Side-chain edits to a minibinder against a HEPN domain-containing protein

The target was a HEPN domain-containing protein, possibly represented here by a single domain. Its binding site ran across a helical surface of mixed aromatic and charged side chains and onto the adjoining loops. The binder was a helical miniprotein of 82 residues.

Target sequence: MDKEAERWFRQAVYDLEAAKWNMEGEYHENACFLAQQAVEKALKAVLYSTGKRKILTHSTFSLARECAEHYDEFKDVLNLCADLDKHYIPARYPNGLPDNIPHDIYTKNDADESISHADKIINIVKGIMEK

Starting binder: KRRTPEQQARVMEISQIQMVIGGFYDLGLIDEEDIDEAQKLEWEQLDITPDTSLEEIEKLLKKVEELLKKLEKKIKEREANQ

Co-folded model of the target and the binder:
Amino acid sequence: MDKEAERWFRQAVYDLEAAKWNMEGEYHENACFLAQQAVEKALKAVLYSTGKRKILTHSTFSLARECAEHYDEFKDVLNLCADLDKHYIPARYPNGLPDNIPHDIYTKNDADESISHADKIINIVKGIMEK
Amino acid sequence: KRRTPEQQARVMEISQIQMVIGGFYDLGLIDEEDIDEAQKLEWEQLDITPDTSLEEIEKLLKKVEELLKKLEKKIKEREANQ
């Protein structure tokens, strides 16, 4: 296994665990964010394992689409990644707020769904990384 | 082993700032050379473990905060010249 890819995957697993901890505390917004972060890192691990050396996007949809060029398993998770990305609010301006878009109110169901998506994708990545 | 609530809050703040900086790149507000520092800091973040002191995590947080401020200033100056 590529040593650098393993660093990204290890942190992905940890972010998923952190998402679950935040669910214990009913911090649903944090759980959604950390689930997205977990998937981002896991998908970056896959891409770095293929020899890629620079990855600048934080979009799990974009990362998964690129992963699908190497592994067909990722074609079936693009919609899950799109769902995860809606908890991502990219900055447009120096103040860090995207056009004054208000933050959504996150529910337990949103967090459960995000963690479920992240768990599924991380298991796919784990299977690939262990080959 | 879990991070303390304080460690977790700082790590999340680092990650949120990195996403903001990535958003600048995605929107075309900064170029690849502008975010090279951000990518170096992303690799530094991978070394954070539950054993990493809060002091060391806050050191990294300060680095990403300073980078964000620098890039925001650069974007603002670029807009004023256009």

All structures and effects on binding came from a prediction model and are informed estimates, not measurements. Each candidate was made by editing the best binder so far, termed the template, and was compared with it.

(1) The first candidate carried Q16M+M19G+D47E+I48Y. In the binder's first helix, Q16 rested on target F33, and M19 on target F33, H58 and Y88. Binder D47 formed a salt bridge with target R7, and binder I48 a backbone hydrogen bond with target Q11. Following these edits, the complex showed impaired predicted binding. M16 and E47 preserved their contacts, but G19 only grazed the target and Y48 lacked the hydrogen bond. Removing methionine from an aromatic cluster was a plausible cause, though not an isolated one.

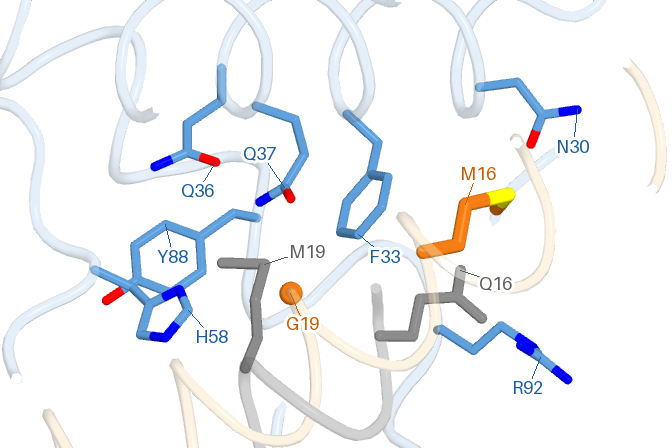
M19G and Q16M near target F33, H58 and Y88, with old side chains in gray, new ones in orange and target residues in blue. Here and below, any dashes link polar atoms that lie close in one sampled model; some don't hold up in repeat predictions, and the text doesn't count them.

(2) R2V altered the binder's N-terminal loop, where arginine lay against target W21 and paired with target E24. In the modelled complex, this was an affinity-reducing change. Valine lost both contacts and only brushed target E17, presumably because it was too short to reach as arginine had.

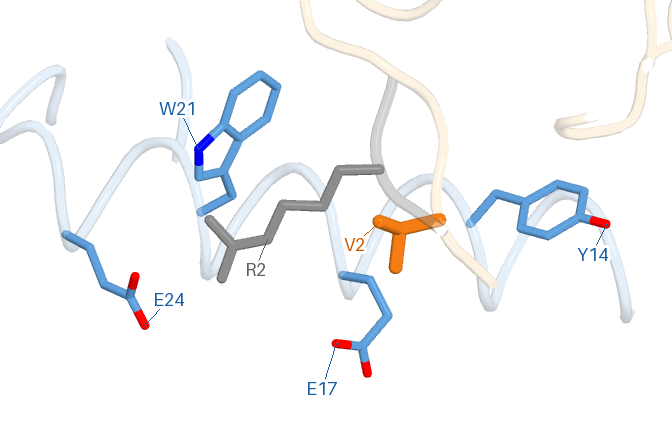
R2V with target Y14, E17, W21 and E24.

(3) In Y25L+Q45D+E72Q, the replaced tyrosine had leaned on target L56, while binder Q45 and E72 had scarcely reached target Q11 and G96, respectively. Predicted binding was far weaker than the template's. L25 still met target L56, and Q72 gained a hydrogen bond to the backbone of target G96. Binder R2 and I35 lost their contacts, but the edited sites themselves offered no clear explanation.

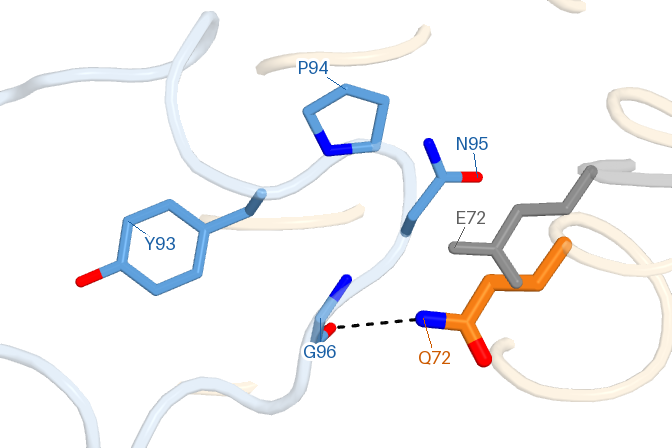
E72Q beside target Y93, P94, N95 and G96.

(4) L46V shortened a side chain in the second helix that sat against target R7, W8 and Q11, with a backbone hydrogen bond to the last. The edit was predicted to make the binder bind better, and this candidate became the template. Valine kept all these contacts. Binder R3, Q8 and M19 gained contacts with target Q11, A18 and Q37, respectively, although binder R2 lost its salt bridge. The smaller side chain may have let the binder settle more closely.

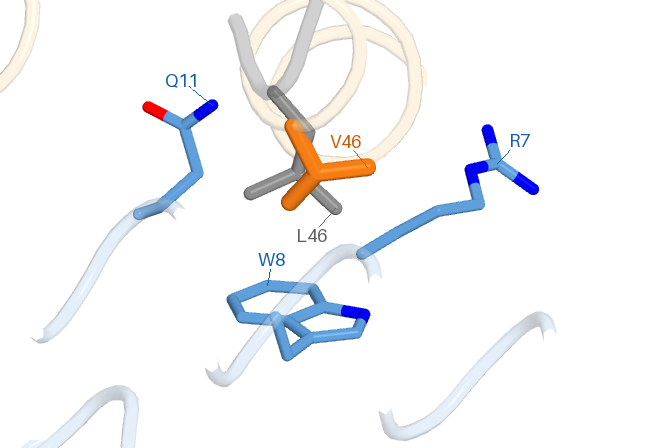
L46V among target R7, W8 and Q11.

(5) The next candidate was F24Y+W43D+I48V+E79A. Binder W43 had spanned target E4, R7, W8 and Y48, and binder I48 had bonded to target Q11; binder F24 and E79 made little or no contact. The computation suggested that these edits would leave the binder less potent than the template. The pose shifted, V48 lacked the hydrogen bond, and D43 put a negative charge near target E4. Trading a broad aromatic contact for repulsion was the likeliest cause.

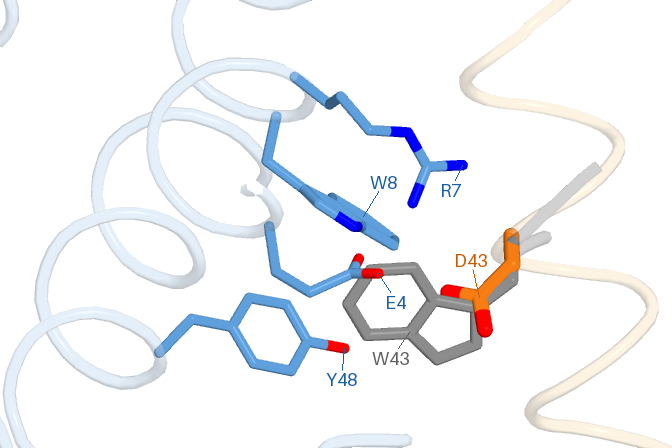
W43D with target E4, R7, W8 and Y48.

(6) Q16L+Q18F+F24R+E42Q combined three edits in the first helix with one in the second. Binder Q16 had touched target F33, while binder Q18 and F24 were largely free. Binder E42 had rested on target W8 and paired with target K44, despite the nearby target E40. By the model's reckoning, this was a weaker binder than the template. The pose shifted, and L16 reached further to target P98 and I101. Q42 kept the W8 contact but lost the salt bridge, which may have outweighed that gain.

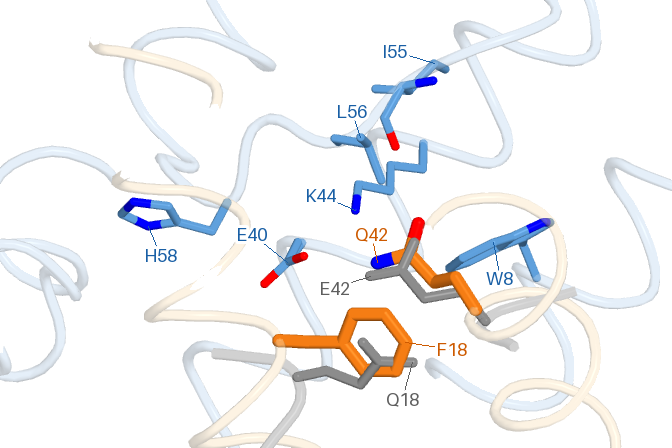
E42Q and Q18F with target W8, E40, K44 and H58.

(7) E42I changed only that glutamate, the partner of target W8 and K44. Following this edit, the complex showed greatly impaired predicted binding. Isoleucine retained the tryptophan contact but could not pair with the lysine, and binder Q39 lost a hydrogen bond to the backbone of target I55. Together with the previous candidate, this suggested that the negative charge was worth keeping even beside target E40.

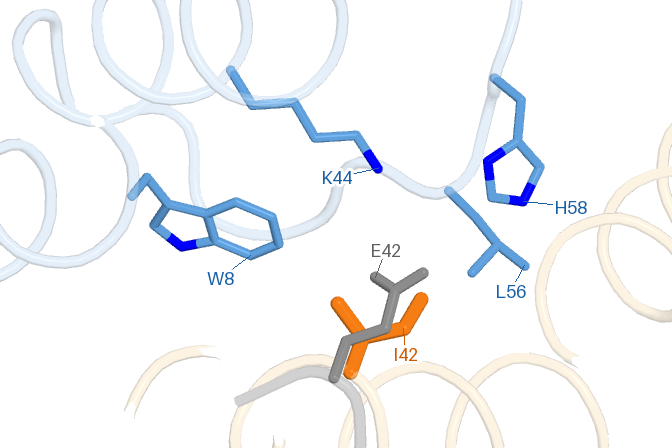
E42I near target W8, K44, L56 and H58.

(8) Q8F placed an aromatic ring early in the first helix, where glutamine had lain against target A18 and W21. The model rated it a strongly affinity-reducing change. Phenylalanine touched target A18 and L34 but left W21, and binder R3 lost its salt bridge with target D15. The rigid ring probably fitted this space less well than the flexible glutamine.

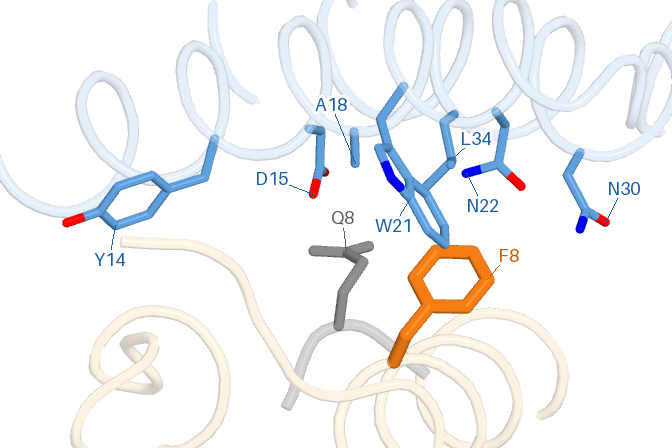
Q8F among target D15, A18, W21 and L34.

(9) R3T+V20K+I35D affected three separate patches. Binder R3 had engaged target Q11, Y14, D15 and W21, binder V20 had met target P90, and binder I35 had met target L56. The candidate's computed binding was weaker than the template's. T3 held only target Y14, D35 stayed on target L56, and K20 barely reached target L97. Lysine may have been ill suited to a nonpolar loop contact, but the three effects could not be separated.

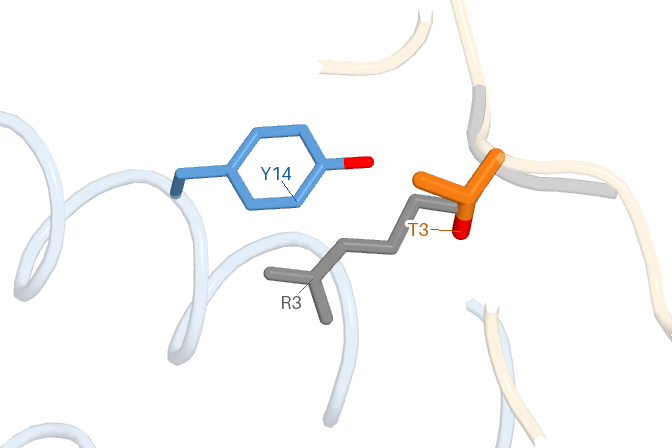
R3T beside target Y14, with the old binder laid onto the new pose.

(10) K1Q+R3M+Q16K+Q18L again replaced binder R3, with its hydrogen bond to target Q11, salt bridge to D15 and contacts with Y14 and W21. Binder Q16 had rested on target F33, while binder K1 and Q18 were marginal. The edits were predicted to make the binder bind better, and all were carried into the template. M3 retained only target Y14, K16 stayed on target F33, and binder S15 gained a hydrogen bond to target Q37. The arginine's polar contacts thus seemed dispensable, though no single edit accounted for the gain.

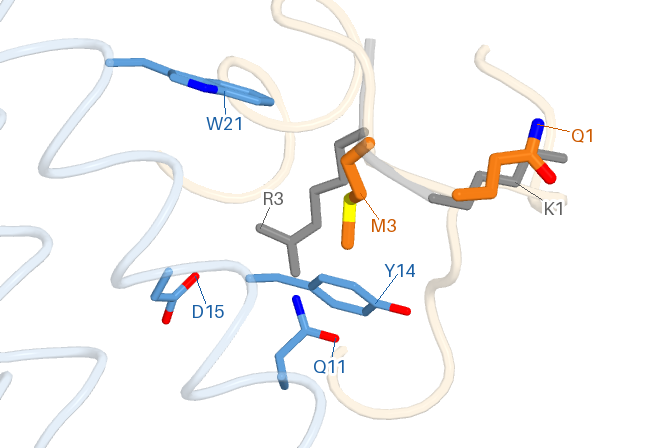
R3M and K1Q with target Q11, Y14, D15 and W21.

(11) In A9S+F24Y+I35E, binder A9 had no lasting contact, binder F24 skimmed target Y93 and P94, and binder I35 lay on target L56. The prediction was that this combination would render the binder more potent, and it became the template. S9 remained free, but Y24 lay against target R92 and hydrogen-bonded to the backbone of target Y93. E35 kept the L56 contact and added a hydrogen bond to target H58, while binder V20 gained target Y93 and P98. Both new bonds plausibly helped, although F24Y had also appeared, without such contacts, in the weaker fifth candidate.

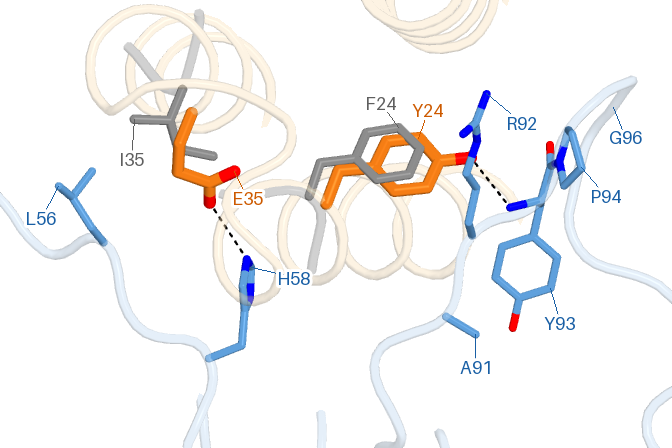
F24Y and I35E with target L56, H58, R92 and Y93.

(12) I17M+Y25F+E42R replaced the binder residues touching target L97, target L56, and target W8 and K44, respectively. By the model's reckoning, the result was a much weaker binder than the template. M17 lost its contact, F25 scarcely met L56, and R42 turned to target H58. The charge reversal near target K44 was a likely contributor, consistent with both earlier replacements of this glutamate.

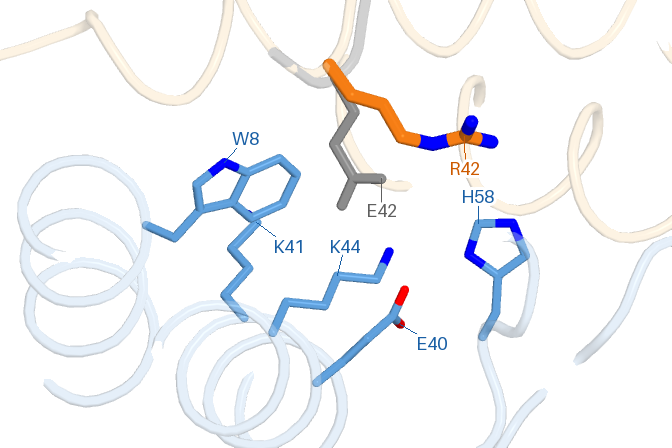
E42R with target W8, K41, K44 and H58.

(13) M12F+E32R+W43A came next. Binder M12 had nestled against target N30, F33 and L34; binder E32 had paired with target K54 and touched L56; and binder W43 had covered target E4, R7, W8 and Y48. Following these edits, predicted binding was severely impaired. F12 kept the methionine's partners, whereas R32 and A43 made no lasting contact. Losing a salt bridge and the tryptophan's broad surface together probably explained the decline.

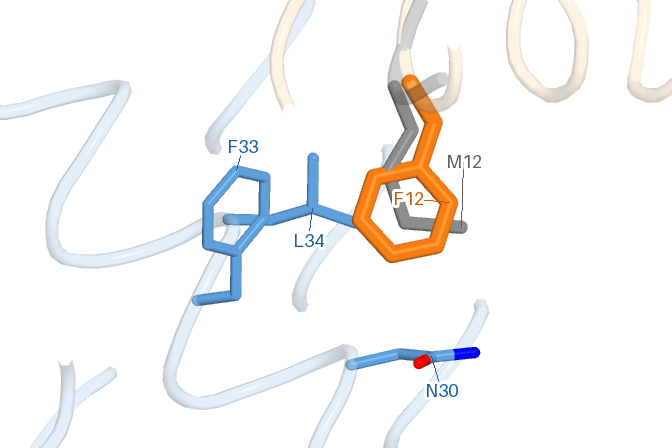
M12F against target N30, F33 and L34.

(14) In S15M+D47A+E65D+E79K, the serine had contacted target F33 and Q37, and binder E65 had been free. Binder D47 and E79 had formed salt bridges with target R7 and R92, respectively. The combination was computed to be strongly affinity-reducing. M15 added a contact with target D15, but both salt bridges vanished, and binder Y24 no longer rested on target R92. Depriving two target arginines of acidic partners was a reasonable explanation, although crowding by methionine could not be excluded.

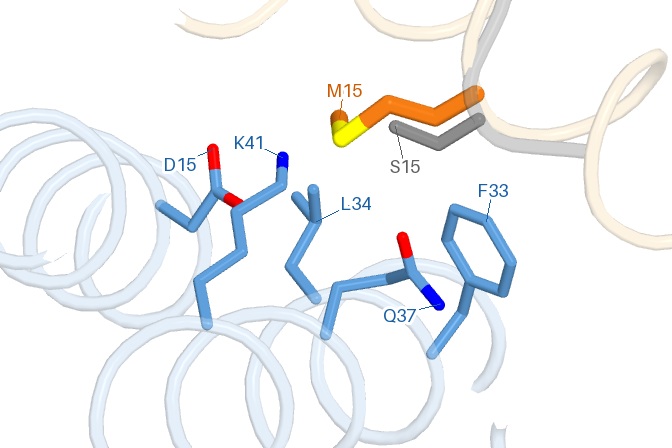
S15M among target D15, F33, Q37 and K41.

(15) L27M+E32H+D36E+I48V replaced a leucine lying on target P90 and A91 and the glutamate paired with target K54. Binder D36 and I48 made only glancing contacts in this template. Modelled binding was weaker than the template's. H32 lost the salt bridge, but E36 took it over. M27 only grazed its partners, and binder V20 and D26 lost contacts with the same target loop, so a looser hold there may have been responsible.

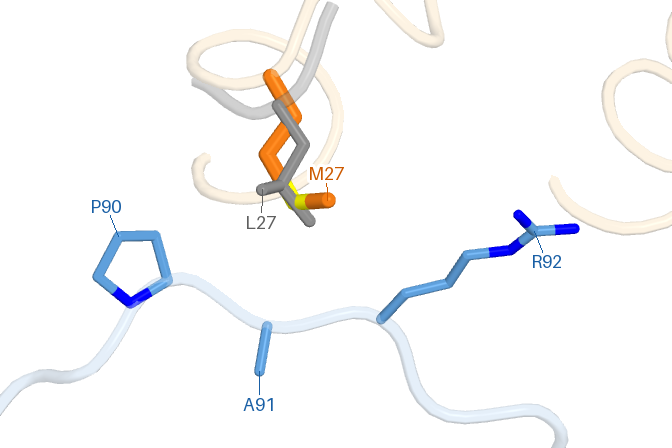
L27M beside target P90, A91 and R92.

(16) V46T introduced a hydroxyl where valine had sat among target R7, W8, Q11 and K41. The binder was predicted to bind about as well as before, and the template was retained. Threonine hydrogen-bonded to target R7 and Q11 but left K41, while binder V20 and D26 each lost a contact. Since valine and threonine share a compact, branched shape, size appeared to matter more here than polarity.

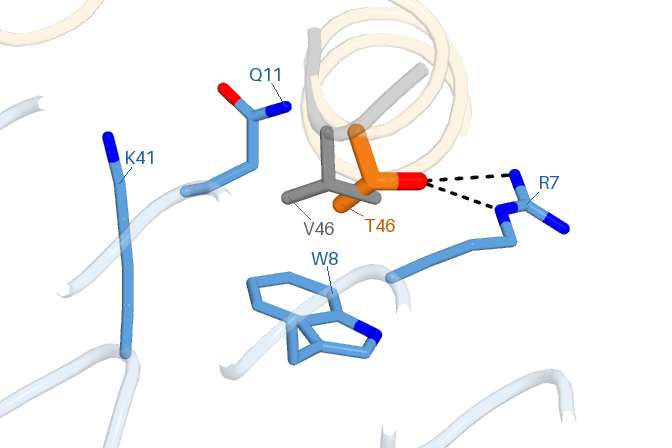
V46T among target R7, W8, Q11 and K41.

The best design overall was the eleventh candidate, which carried K1Q+R3M+A9S+Q16K+Q18L+F24Y+I35E+L46V. Its interface was modelled with confidence, and its predicted binding was far better than that of the starting binder.

Final binder: QRMTPEQQSRVMEISKILMVIGGYYDLGLIDEEDEDEAQKLEWEQVDITPDTSLEEIEKLLKKVEELLKKLEKKIKEREANQ

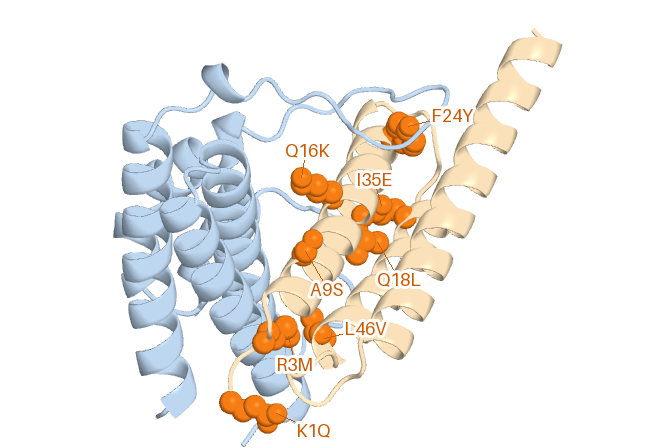
The final complex, with the target in pale blue, the binder in pale orange and side chains that differ from the start as orange spheres.

The predictions favored a binder that held several patches at once. Around target R7 and W8, they favored a large aromatic residue at binder position 43 and a small branched one at 46. The binder's first helix covered target F33 with M12 and M19, and met the loop around target P90 and Y93 with nonpolar V20 and L27. Binder Y24 and E35 added hydrogen bonds to target Y93 and H58. Acidic residues at binder positions 32, 42, 47 and 79 matched target K54, K44, R7 and R92, respectively.

The clearest things to avoid, each tested alone, were isoleucine in place of binder E42, phenylalanine in place of Q8 and valine in place of R2. With less certainty, because the edits came in groups, the predictions also disfavored shrinking binder M19 or W43, loosening the hold on the target's P90 loop, and removing or reversing the other acidic charges.